# Nanobody design against an Mrr domain protein from Wohlfahrtiimonas chitiniclastica

The target was the restriction endonuclease type IV Mrr domain-containing protein of this bacterium, or possibly one domain of it: MPSVNLFDVLALSNQATDKKLQEIILKLDECSSNELNYVACALLKALEYDSQIIDGVHDKGIDVIGFKDNHREVAVQCKAWNPKKATERINVKDVQAFKGCVLSSNYQYGLFITTHYFSDPALKEEDDRLMLIDRKALYSLLNRYFPSIMADCYYRETLKTLSTCPKCNSGNLLKLYAKSKRVYYHWCENCDERIFNFKNKAAE

The starting binder was a 112-residue nanobody (VHH): EVQLVESGGGLVQAGGSLRLSCVASGISLSDNFMAWYRQPPGNERDWVATIDAIATNYADSVKGRFTVSRDNAKNTLYLQMNSLEPEDTATYYCWDFFDEIWGQGTLVTVSS

The two are predicted to dock like this:
């Protein structure tokens, strides 16, 4: 029985999709526009919408749409800004342009999703049909709809040591417990190095 | 300016209790993912407890003895530490995930 059956292929595809979401969420602040669109699709699916990423849309600013029974109901714009690097917030002009597109294209709801924050004037544009989902609100939604993934992500953050791997000089070291050996060790998330008895007294 | 300030540390005998506070200014702590860490003398900073909008979690070494809580009205994170052991001696830090900031730390010394 060496051949791969169809259900094994489908199961692997489904697992890969779930794993992809997890990988994006683990590094959400650094995610690409395409990766944030994927997150938006996952959220729409959790809200029982079918979704479609809009490739090649020339001038609309809509990245994802949600629909039920082939009826377009939700327009989504995603801005994947790294909050550690961005010095400005998403401004009111960007939100107003999206709001206008939602209304003129007759969508029931607009979702503006970002990994960063909105300016105070931009926040005032929120209403019954337009939801502004900043970094904090995005994590709230992910907590609600993907609690297992979020629990893993939070736990992984608690394991970071502020130390850089001495082998590769770029990876973060995580402090893990080896149950079989009853000792802690450090693991580099970049180069997979495992270091027992690591000590870093000058670390950040 | 965003700032976290810990307090409530001190000298306590084994078996005793302390409550640590972490007061935030410049941000709201409501529903934030917050954590307590501790740094024993000569060692690196270790995770102690987390609190988010839904749940609390604890390191195995403190489960059942420590309780993290939050008062959103006072913008303050707490760590209630009961049944203290000498191994709990450390500088305790609070940490805010969303802004990635640390407090200055408060020293807890547990004598035998």
């Amino acid at each position: 029985m060496p051949s791969v059956n169809l259900f094994d292929v489908l199961a692997l595809s489904n697992q890969a999709t779930d794993k992809k979401l997890q990988e994006i969420i683990l590094k959400l602040d650094e995610c690409s526009s395409n990766e944030l669109n994927y997150v938006a699709c996952a959220l729409l699916k959790a809200l029982e919408y079918d979704s479609q990423i809009i490739d090649g849309v020339h001038d609309k600013g809509i990245d994802v749409i949600g629909f039920k029974d082939n009826h377009r109901e939700v327009a989504v714009q995603c801005k994947a800004w790294n909050p550690k690097k961005a010095t400005e917030r998403i401004n009111v002009k960007d939100v107003q342009a999206f709001k206008g597109c939602v209304l003129s294209s007759n969508y029931q709801y607009g979702l503006f999703i970002t990994t960063h924050y909105f300016s105070d004037p931009a926040l005032k544009e929120e209403d019954d049909r337009l939801m502004l989902i900043d970094r904090k609100a995005l994590y709230s939604l992910l907590n609600r709809y993907f609690p297992s993934i979020m629990a893993d992500c939070y736990y992984r953050e608690t394991l970071k040591t502020l130390s850089t791997c001495p082998k590769c000089n770029s990876g973060n070291l995580l402090k893990l417990y080896a149950k079989s050996k009853r000792v802690y060790y450090h693991w580099c998330e970049n180069c997979d190095e495992r270091i027992f008895n690591f000590k870093n007294k000058a670390a950040e | 300016e965003v700032q976290l300030v810990e307090s409530g540390g001190g000298l306590v005998q084994a078996g005793g209790s302390l409550r640590l506070s972490c007061v935030a200014s410049g941000i709201s702590l409501s529903d934030n993912f917050m954590a307590w860490y501790r740094q024993p003398p000569g060692n690196e900073r270790d995770w102690v407890a987390t609190i988010d909008a839904i749940a609390t979690n604890y390191a195995d070494s403190v489960k059942g003895r420590f309780t993290v809580s939050r008062d959103n009205a006072k913008n303050t994170l707490y760590l209630q530490m009961n049944s203290l052991e000498p191994e709990d001696t450390a500088t305790y830090y609070c940490w805010d995930f969303f802004d990635e900031i640390w407090g200055q730390g408060t020293l807890v010394t547990v004598s035998s």

The site lay mainly on target helices, from R135 to T158. In the starting model, binder S30 and N32 in CDR1 hydrogen-bonded to target K136, and binder F33 rested on target Y154. I54 in CDR2 lay against target N143. In CDR3, F97 contacted target Y139 and E157, F98 contacted target R135, K136 and Y139, and E100 formed a salt bridge with target K84. From the binder's framework, W47 met target Y155 and T158, while E44 and D46 paired with target K175.

All structures and binding effects described here were computed, not measured. Numbering is sequential along each chain and follows no antibody scheme. In each round, a script made swaps in the parent, meaning the best design up to that point.

## 1. F97→L

Once F97→L was made, the predicted interaction with the target was undermined. The parent's F97 lay against the ring of target Y139 and the side chain of target E157, whereas the variant could not be placed reliably. Leucine is hydrophobic too, but smaller and without a flat face, so ring shape probably mattered here. The swap was dropped.

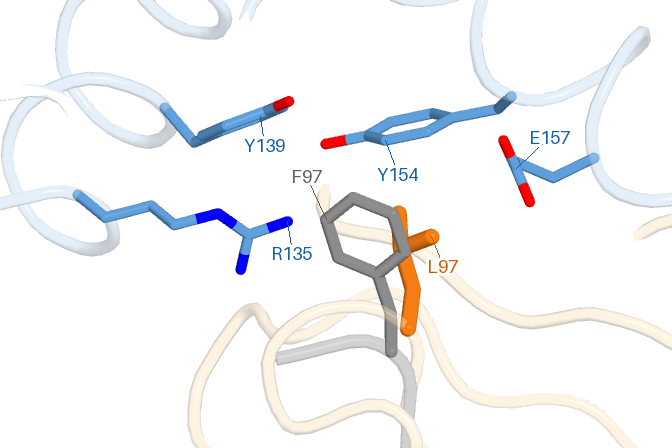
F97→L near target R135, Y139, Y154 and E157, with the old side chain gray, the new one orange and target residues blue. The close-ups each come from a single predicted structure, whose polar contacts are dashed; the text counts only contacts that most of the models share.

## 2. F97→R and F98→H

The short version for F97→R with F98→H: likely much worse binding. Both phenylalanines had leaned on target Y139, and F98 also lay along target K136 and hydrogen-bonded through its backbone to target R135. No dependable model of the complex emerged. A charged chain and a small polar ring plausibly made poor substitutes for this nonpolar surface, though their effects could not be separated. Neither was kept.

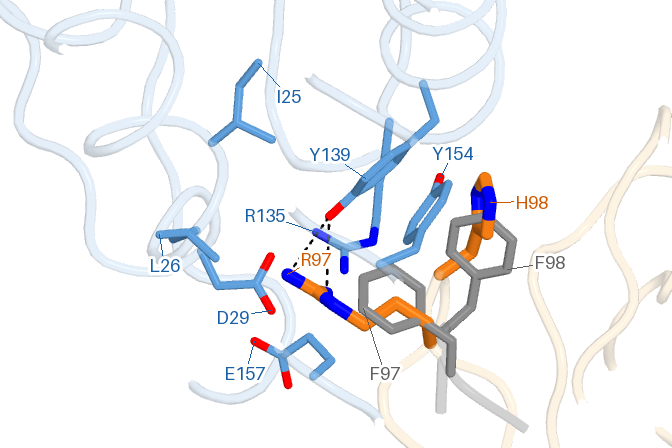
F97→R and F98→H, shown with target R135, Y139, Y154 and E157.

## 3. D52→T and F98→Q

The predicted grip of the D52→T, F98→Q variant was looser than the parent's. D52 in CDR2 had only grazed target Y154, while F98 had been well engaged with target R135, K136 and Y139. The variant's position on the target was uncertain. Losing the ring at 98 was a plausible cause, but threonine at 52 may have contributed. The parent stayed.

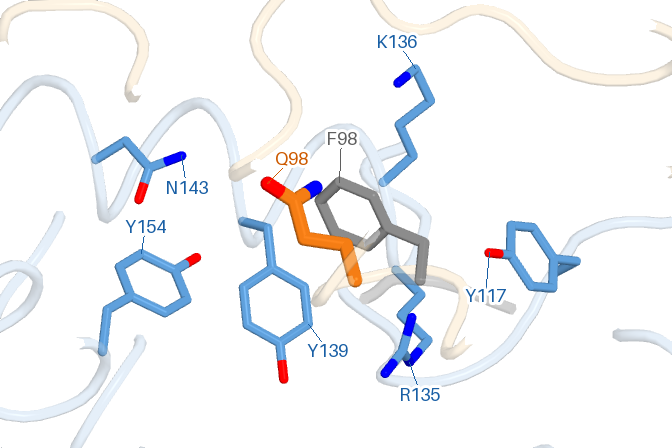
F98→Q beside target R135, K136 and Y139.

## 4. F33→W and F97→Y

With F33→W and F97→Y in place, the modelled interaction weakened. Both larger rings kept the old contacts and reached further: W33 added target E157, and Y97 added target Y154. Elsewhere, binder D46 lost its salt bridge to target K175. The extra bulk may have unsettled the fit, so that broader local contact did not improve the whole interface. Both swaps were discarded.

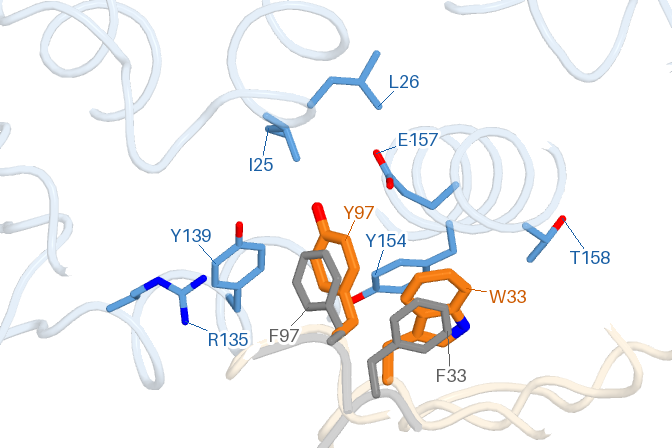
F97→Y and F33→W among target Y139, Y154, E157 and T158.

## 5. N32→D and I54→F

For N32→D with I54→F, the prediction in brief was little or no change in binding. At binder position 32, the hydrogen bond to target K136 became a salt bridge. At 54, phenylalanine retained target N143 and extended to R144. Both changes looked chemically reasonable, but an exposed salt bridge often gains little over the hydration it displaces, and the effects might also have offset each other. The parent was retained.

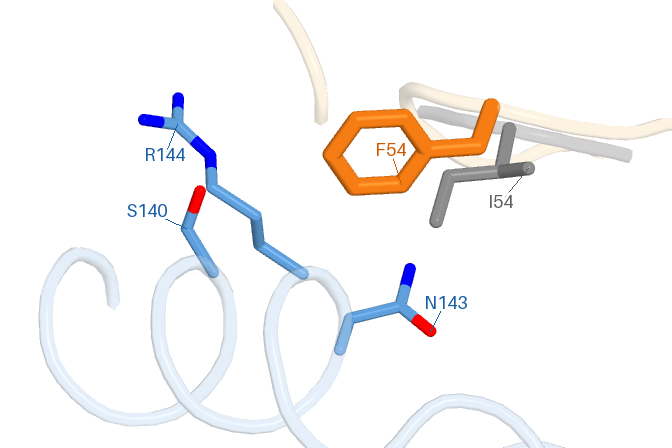
I54→F next to target S140, N143 and R144.

## 6. F33→Y and T50→D

The variant carrying F33→Y and T50→D was predicted to hold the target far more loosely. F33 had rested on target Y154, and T50 in CDR2 had brushed target T158. The variant had no well-defined binding position. A new hydroxyl and a new negative charge may have been costly to shield from water here, though either could have dominated. Neither swap went forward.

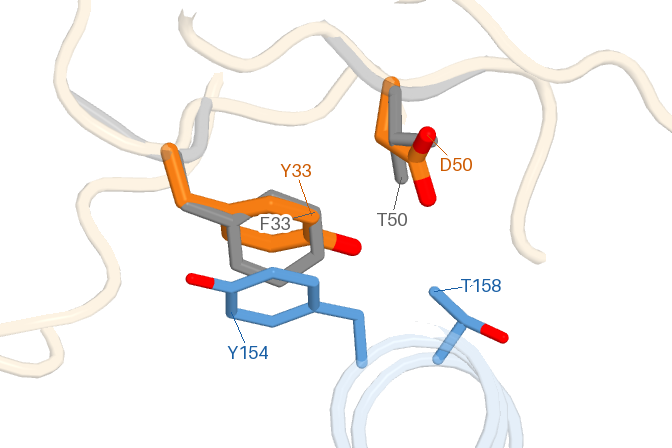
F33→Y and T50→D near target Y154 and T158, with the variant overlaid on the parent's pose.

## 7. N32→E and E100→D

After N32→E and E100→D, the computed interaction was weaker. N32 had hydrogen-bonded to target K136, and E100 had paired with target K84 despite the like charge of target D29 nearby. The new contacts could not be read with confidence. The shorter aspartate may have struggled to reach K84, or the longer glutamate may have fitted poorly beside K136. The pair was set aside.

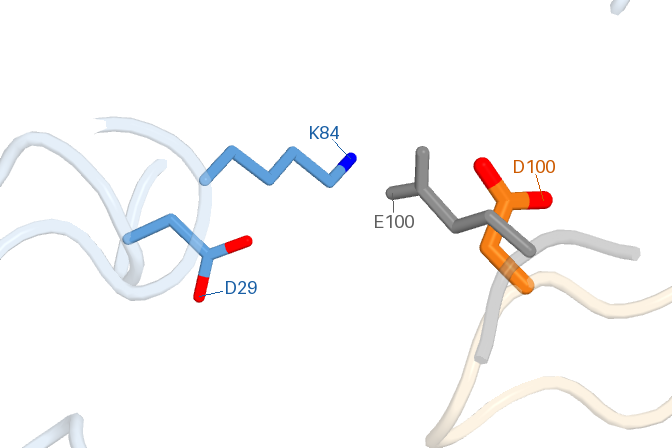
E100→D with target D29 and K84.

## 8. F98→W and E100→D

F98→W together with E100→D came down to likely worse binding, and no trustworthy pose was found. Tryptophan preserved aromatic character but may have been too large for the space F98 occupied beside target K136 and Y139. Since E100→D, facing target K84, also featured in round 7, it could have explained both setbacks. The parent was unchanged.

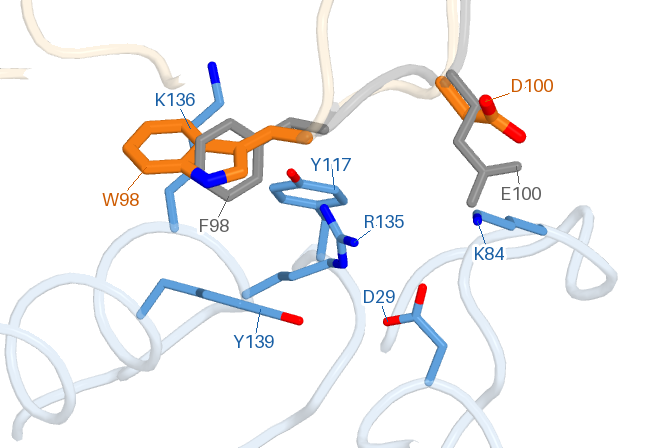
F98→W and E100→D alongside target D29, K84, R135, K136 and Y139.

## 9. I54→L and F97→N

The I54→L, F97→N variant's modelled grip was much looser than before, and its placement was unresolved. Leucine was a conservative replacement for the isoleucine against target N143. Asparagine removed the ring that had covered target Y139 and E157, making it the likelier culprit in light of round 1. Both swaps were dropped.

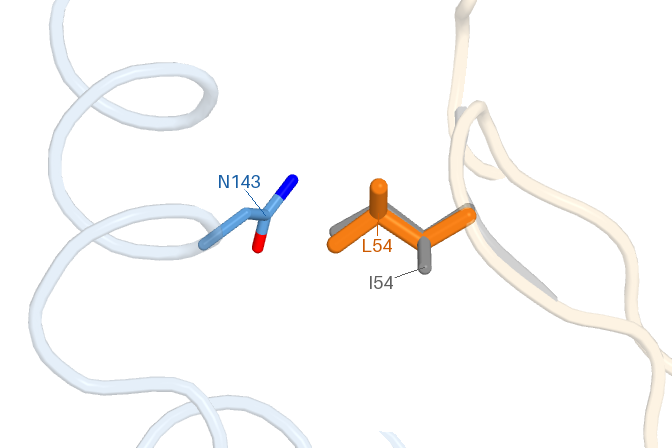
I54→L beside target N143, with the variant overlaid on the parent's pose.

## 10. F33→L and E100→M

Once F33→L and E100→M were introduced, the predicted interaction suffered. Leucine offered a smaller surface where F33 had met target Y154. Methionine removed any repulsion from target D29, but could not form the salt bridge to target K84. Without a reliable model of the complex, the loss could not be assigned to either swap. Neither was adopted.

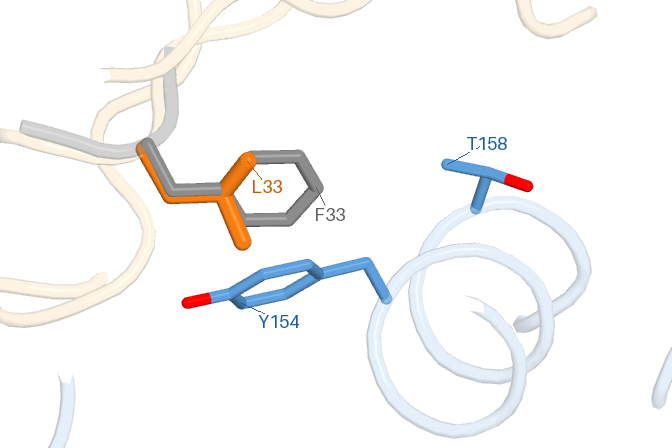
F33→L near target Y154 and T158, with the variant overlaid on the parent's pose.

## 11. S30→Q and F33→E

The summary for S30→Q with F33→E: likely far worse binding, with no clear docking arrangement. S30 had bonded to target K136 through its backbone, which glutamine could in principle also do. Glutamate at 33 put a charge where a hydrophobic ring had met target Y154, and seemed the more disruptive change. The parent stayed.

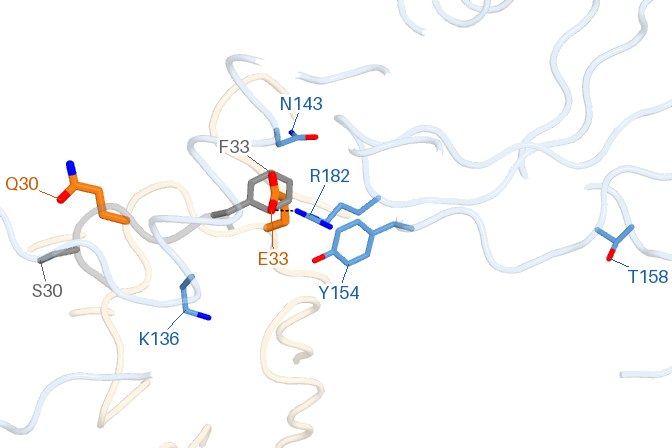
F33→E and S30→Q, shown with target K136, N143, Y154 and T158.

## 12. S28→R and D52→A

The S28→R, D52→A variant's predicted grip was tighter than before. Neither position made much direct contact. S28 had skimmed target K136, and R28 found no lasting partner. D52 had grazed target Y154, while A52 lightly touched target S140 and N143.

The binder as a whole shifted. Its F33 gained target Y139 and N143, and its framework Y37 formed a hydrogen bond to the backbone of target Y154. In exchange, binder E44 lost target K175, W47 lost target T158, and I54 lost target N143. Removing the aspartate may have let CDR2 settle differently, although a role for R28 could not be excluded. This variant became the parent.

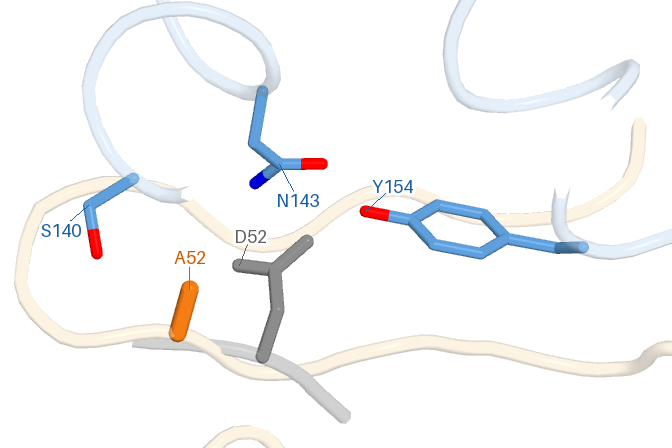
D52→A near target S140, N143 and Y154.

## 13. A52→G

Once A52→G was made, the modelled interaction was strengthened. Alanine had brushed target S140 and N143, and glycine made only a faint contact with N143. The gain appeared further along the binder, where N57 now lay against target P147 and hydrogen-bonded to its backbone. Glycine probably gave CDR2 the room or backbone freedom to fit more closely. This single swap was carried forward.

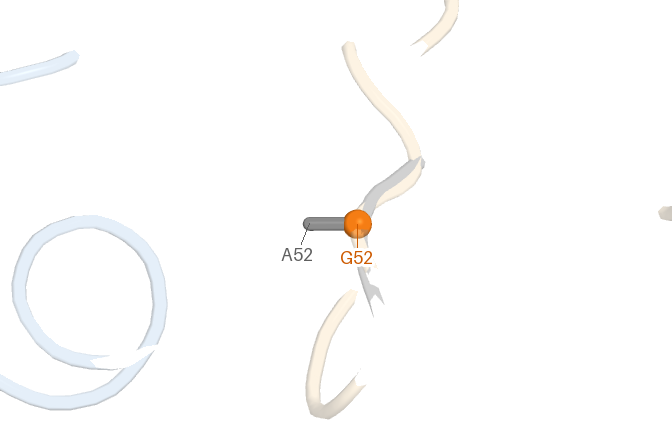
A52→G, with the parent overlaid on the variant's pose and no target residue near enough to draw.

## 14. F33→I and A55→L

The short version for F33→I with A55→L: likely much worse binding. By now F33 contacted target Y139, S140, N143 and Y154, while binder A55 sat against target R144 and made a backbone hydrogen bond to target N143. The variant could not be docked convincingly. Leucine may have crowded that close approach at 55, or isoleucine, which branches near the backbone, may have fitted badly at 33. Neither was kept.

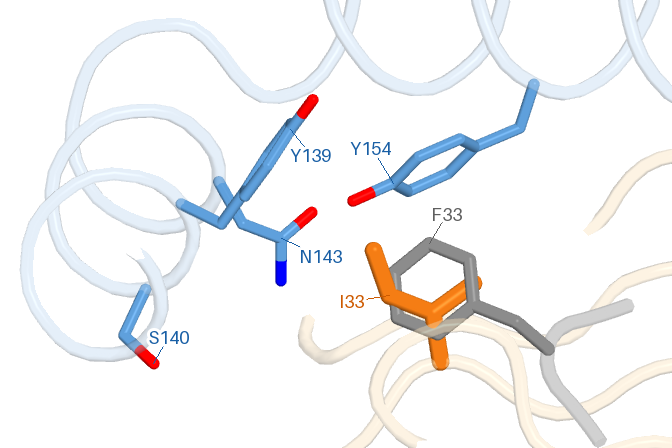
F33→I among target Y139, S140, N143 and Y154.

## 15. F98→M

The F98→M variant's computed hold on the target was far looser than the parent's. F98 had nestled against target R135, K136 and Y139, and its replacement left the pose uncertain. Methionine is hydrophobic but flexible, so this lone swap suggested that the patch preferred a rigid ring of phenylalanine's size. That reading also fitted the earlier variants containing H, Q or W here. F98 was retained.

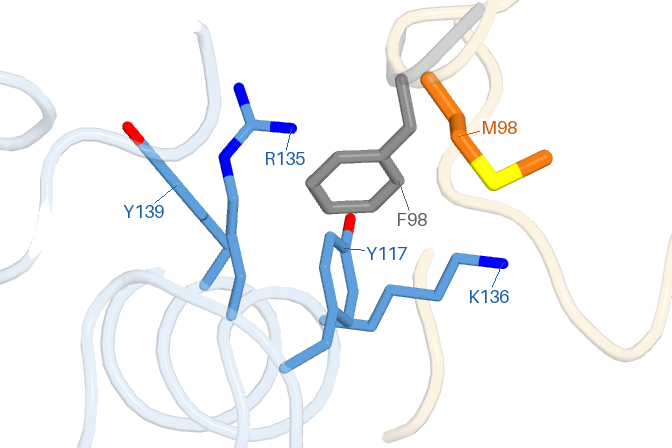
F98→M beside target R135, K136 and Y139, with the variant overlaid on the parent's pose.

## 16. F33→L and I54→Y

With F33→L and I54→Y made, the predicted interaction grew stronger. L33 kept target N143 and Y154 but gave up Y139 and S140. Y54 lay against target S140, L141 and R144, just as I54 had in the parent. These contacts did not by themselves explain the gain, though a tyrosine ring can lie favorably along an arginine. F33→L had been part of a setback in round 10, so its value may have depended on the pose or the accompanying swap. Both swaps were kept.

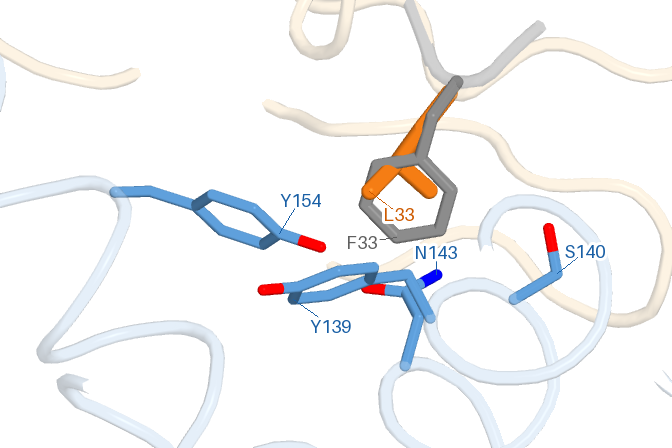
F33→L among target Y139, S140, N143 and Y154, with the parent overlaid on the variant's pose.

## The final design

The round 16 variant was the best overall, with a confidently modelled interface and far better predicted binding than the start. It carried S28→R, F33→L, D52→G and I54→Y: EVQLVESGGGLVQAGGSLRLSCVASGIRLSDNLMAWYRQPPGNERDWVATIGAYATNYADSVKGRFTVSRDNAKNTLYLQMNSLEPEDTATYYCWDFFDEIWGQGTLVTVSS

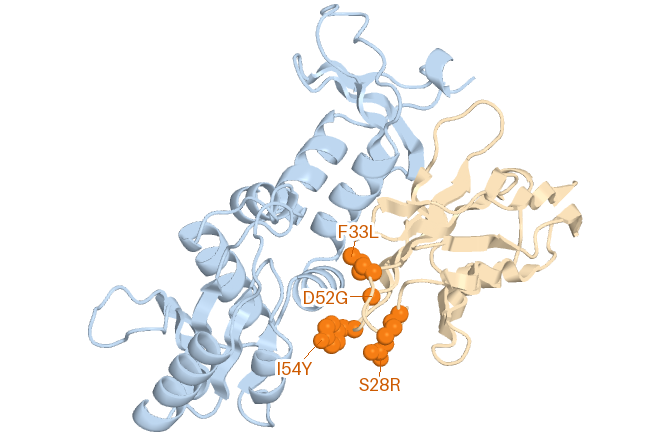
The whole final complex, with the target pale blue, the binder pale orange and the side chains that differ from the start as orange spheres.

## What this target wants from a binder

The predictions favored phenylalanine at both 97 and 98 in CDR3. F97 covered target Y139 and Y154, and F98 lay against target R135, K136 and Y139. Single aliphatic replacements weakened predicted binding at each, and no paired swap involving them helped. Glutamate was favored at binder position 100, pairing with target K84, though its alternatives were tried only in combination.

In CDR2, the models favored glycine at 52, apparently because it helped the loop fit the target. Binder A53 and A55 made backbone hydrogen bonds to target S140 and N143, and binder N57 bonded to the backbone of target P147. Position 54 accommodated a large ring beside target R144, while keeping 55 small looked prudent.

Target Y154 was a hub, contacted by binder L33, Y37, W47 and T50 as well as F97. Leucine or phenylalanine suited position 33 in the final pose, and binder W95 and W102 added aromatic contact with target E157. On these predictions, the changes to avoid were losing either phenylalanine at 97 or 98 and, more tentatively, putting acidic side chains at 33, 50 or 52 or bulk at 55.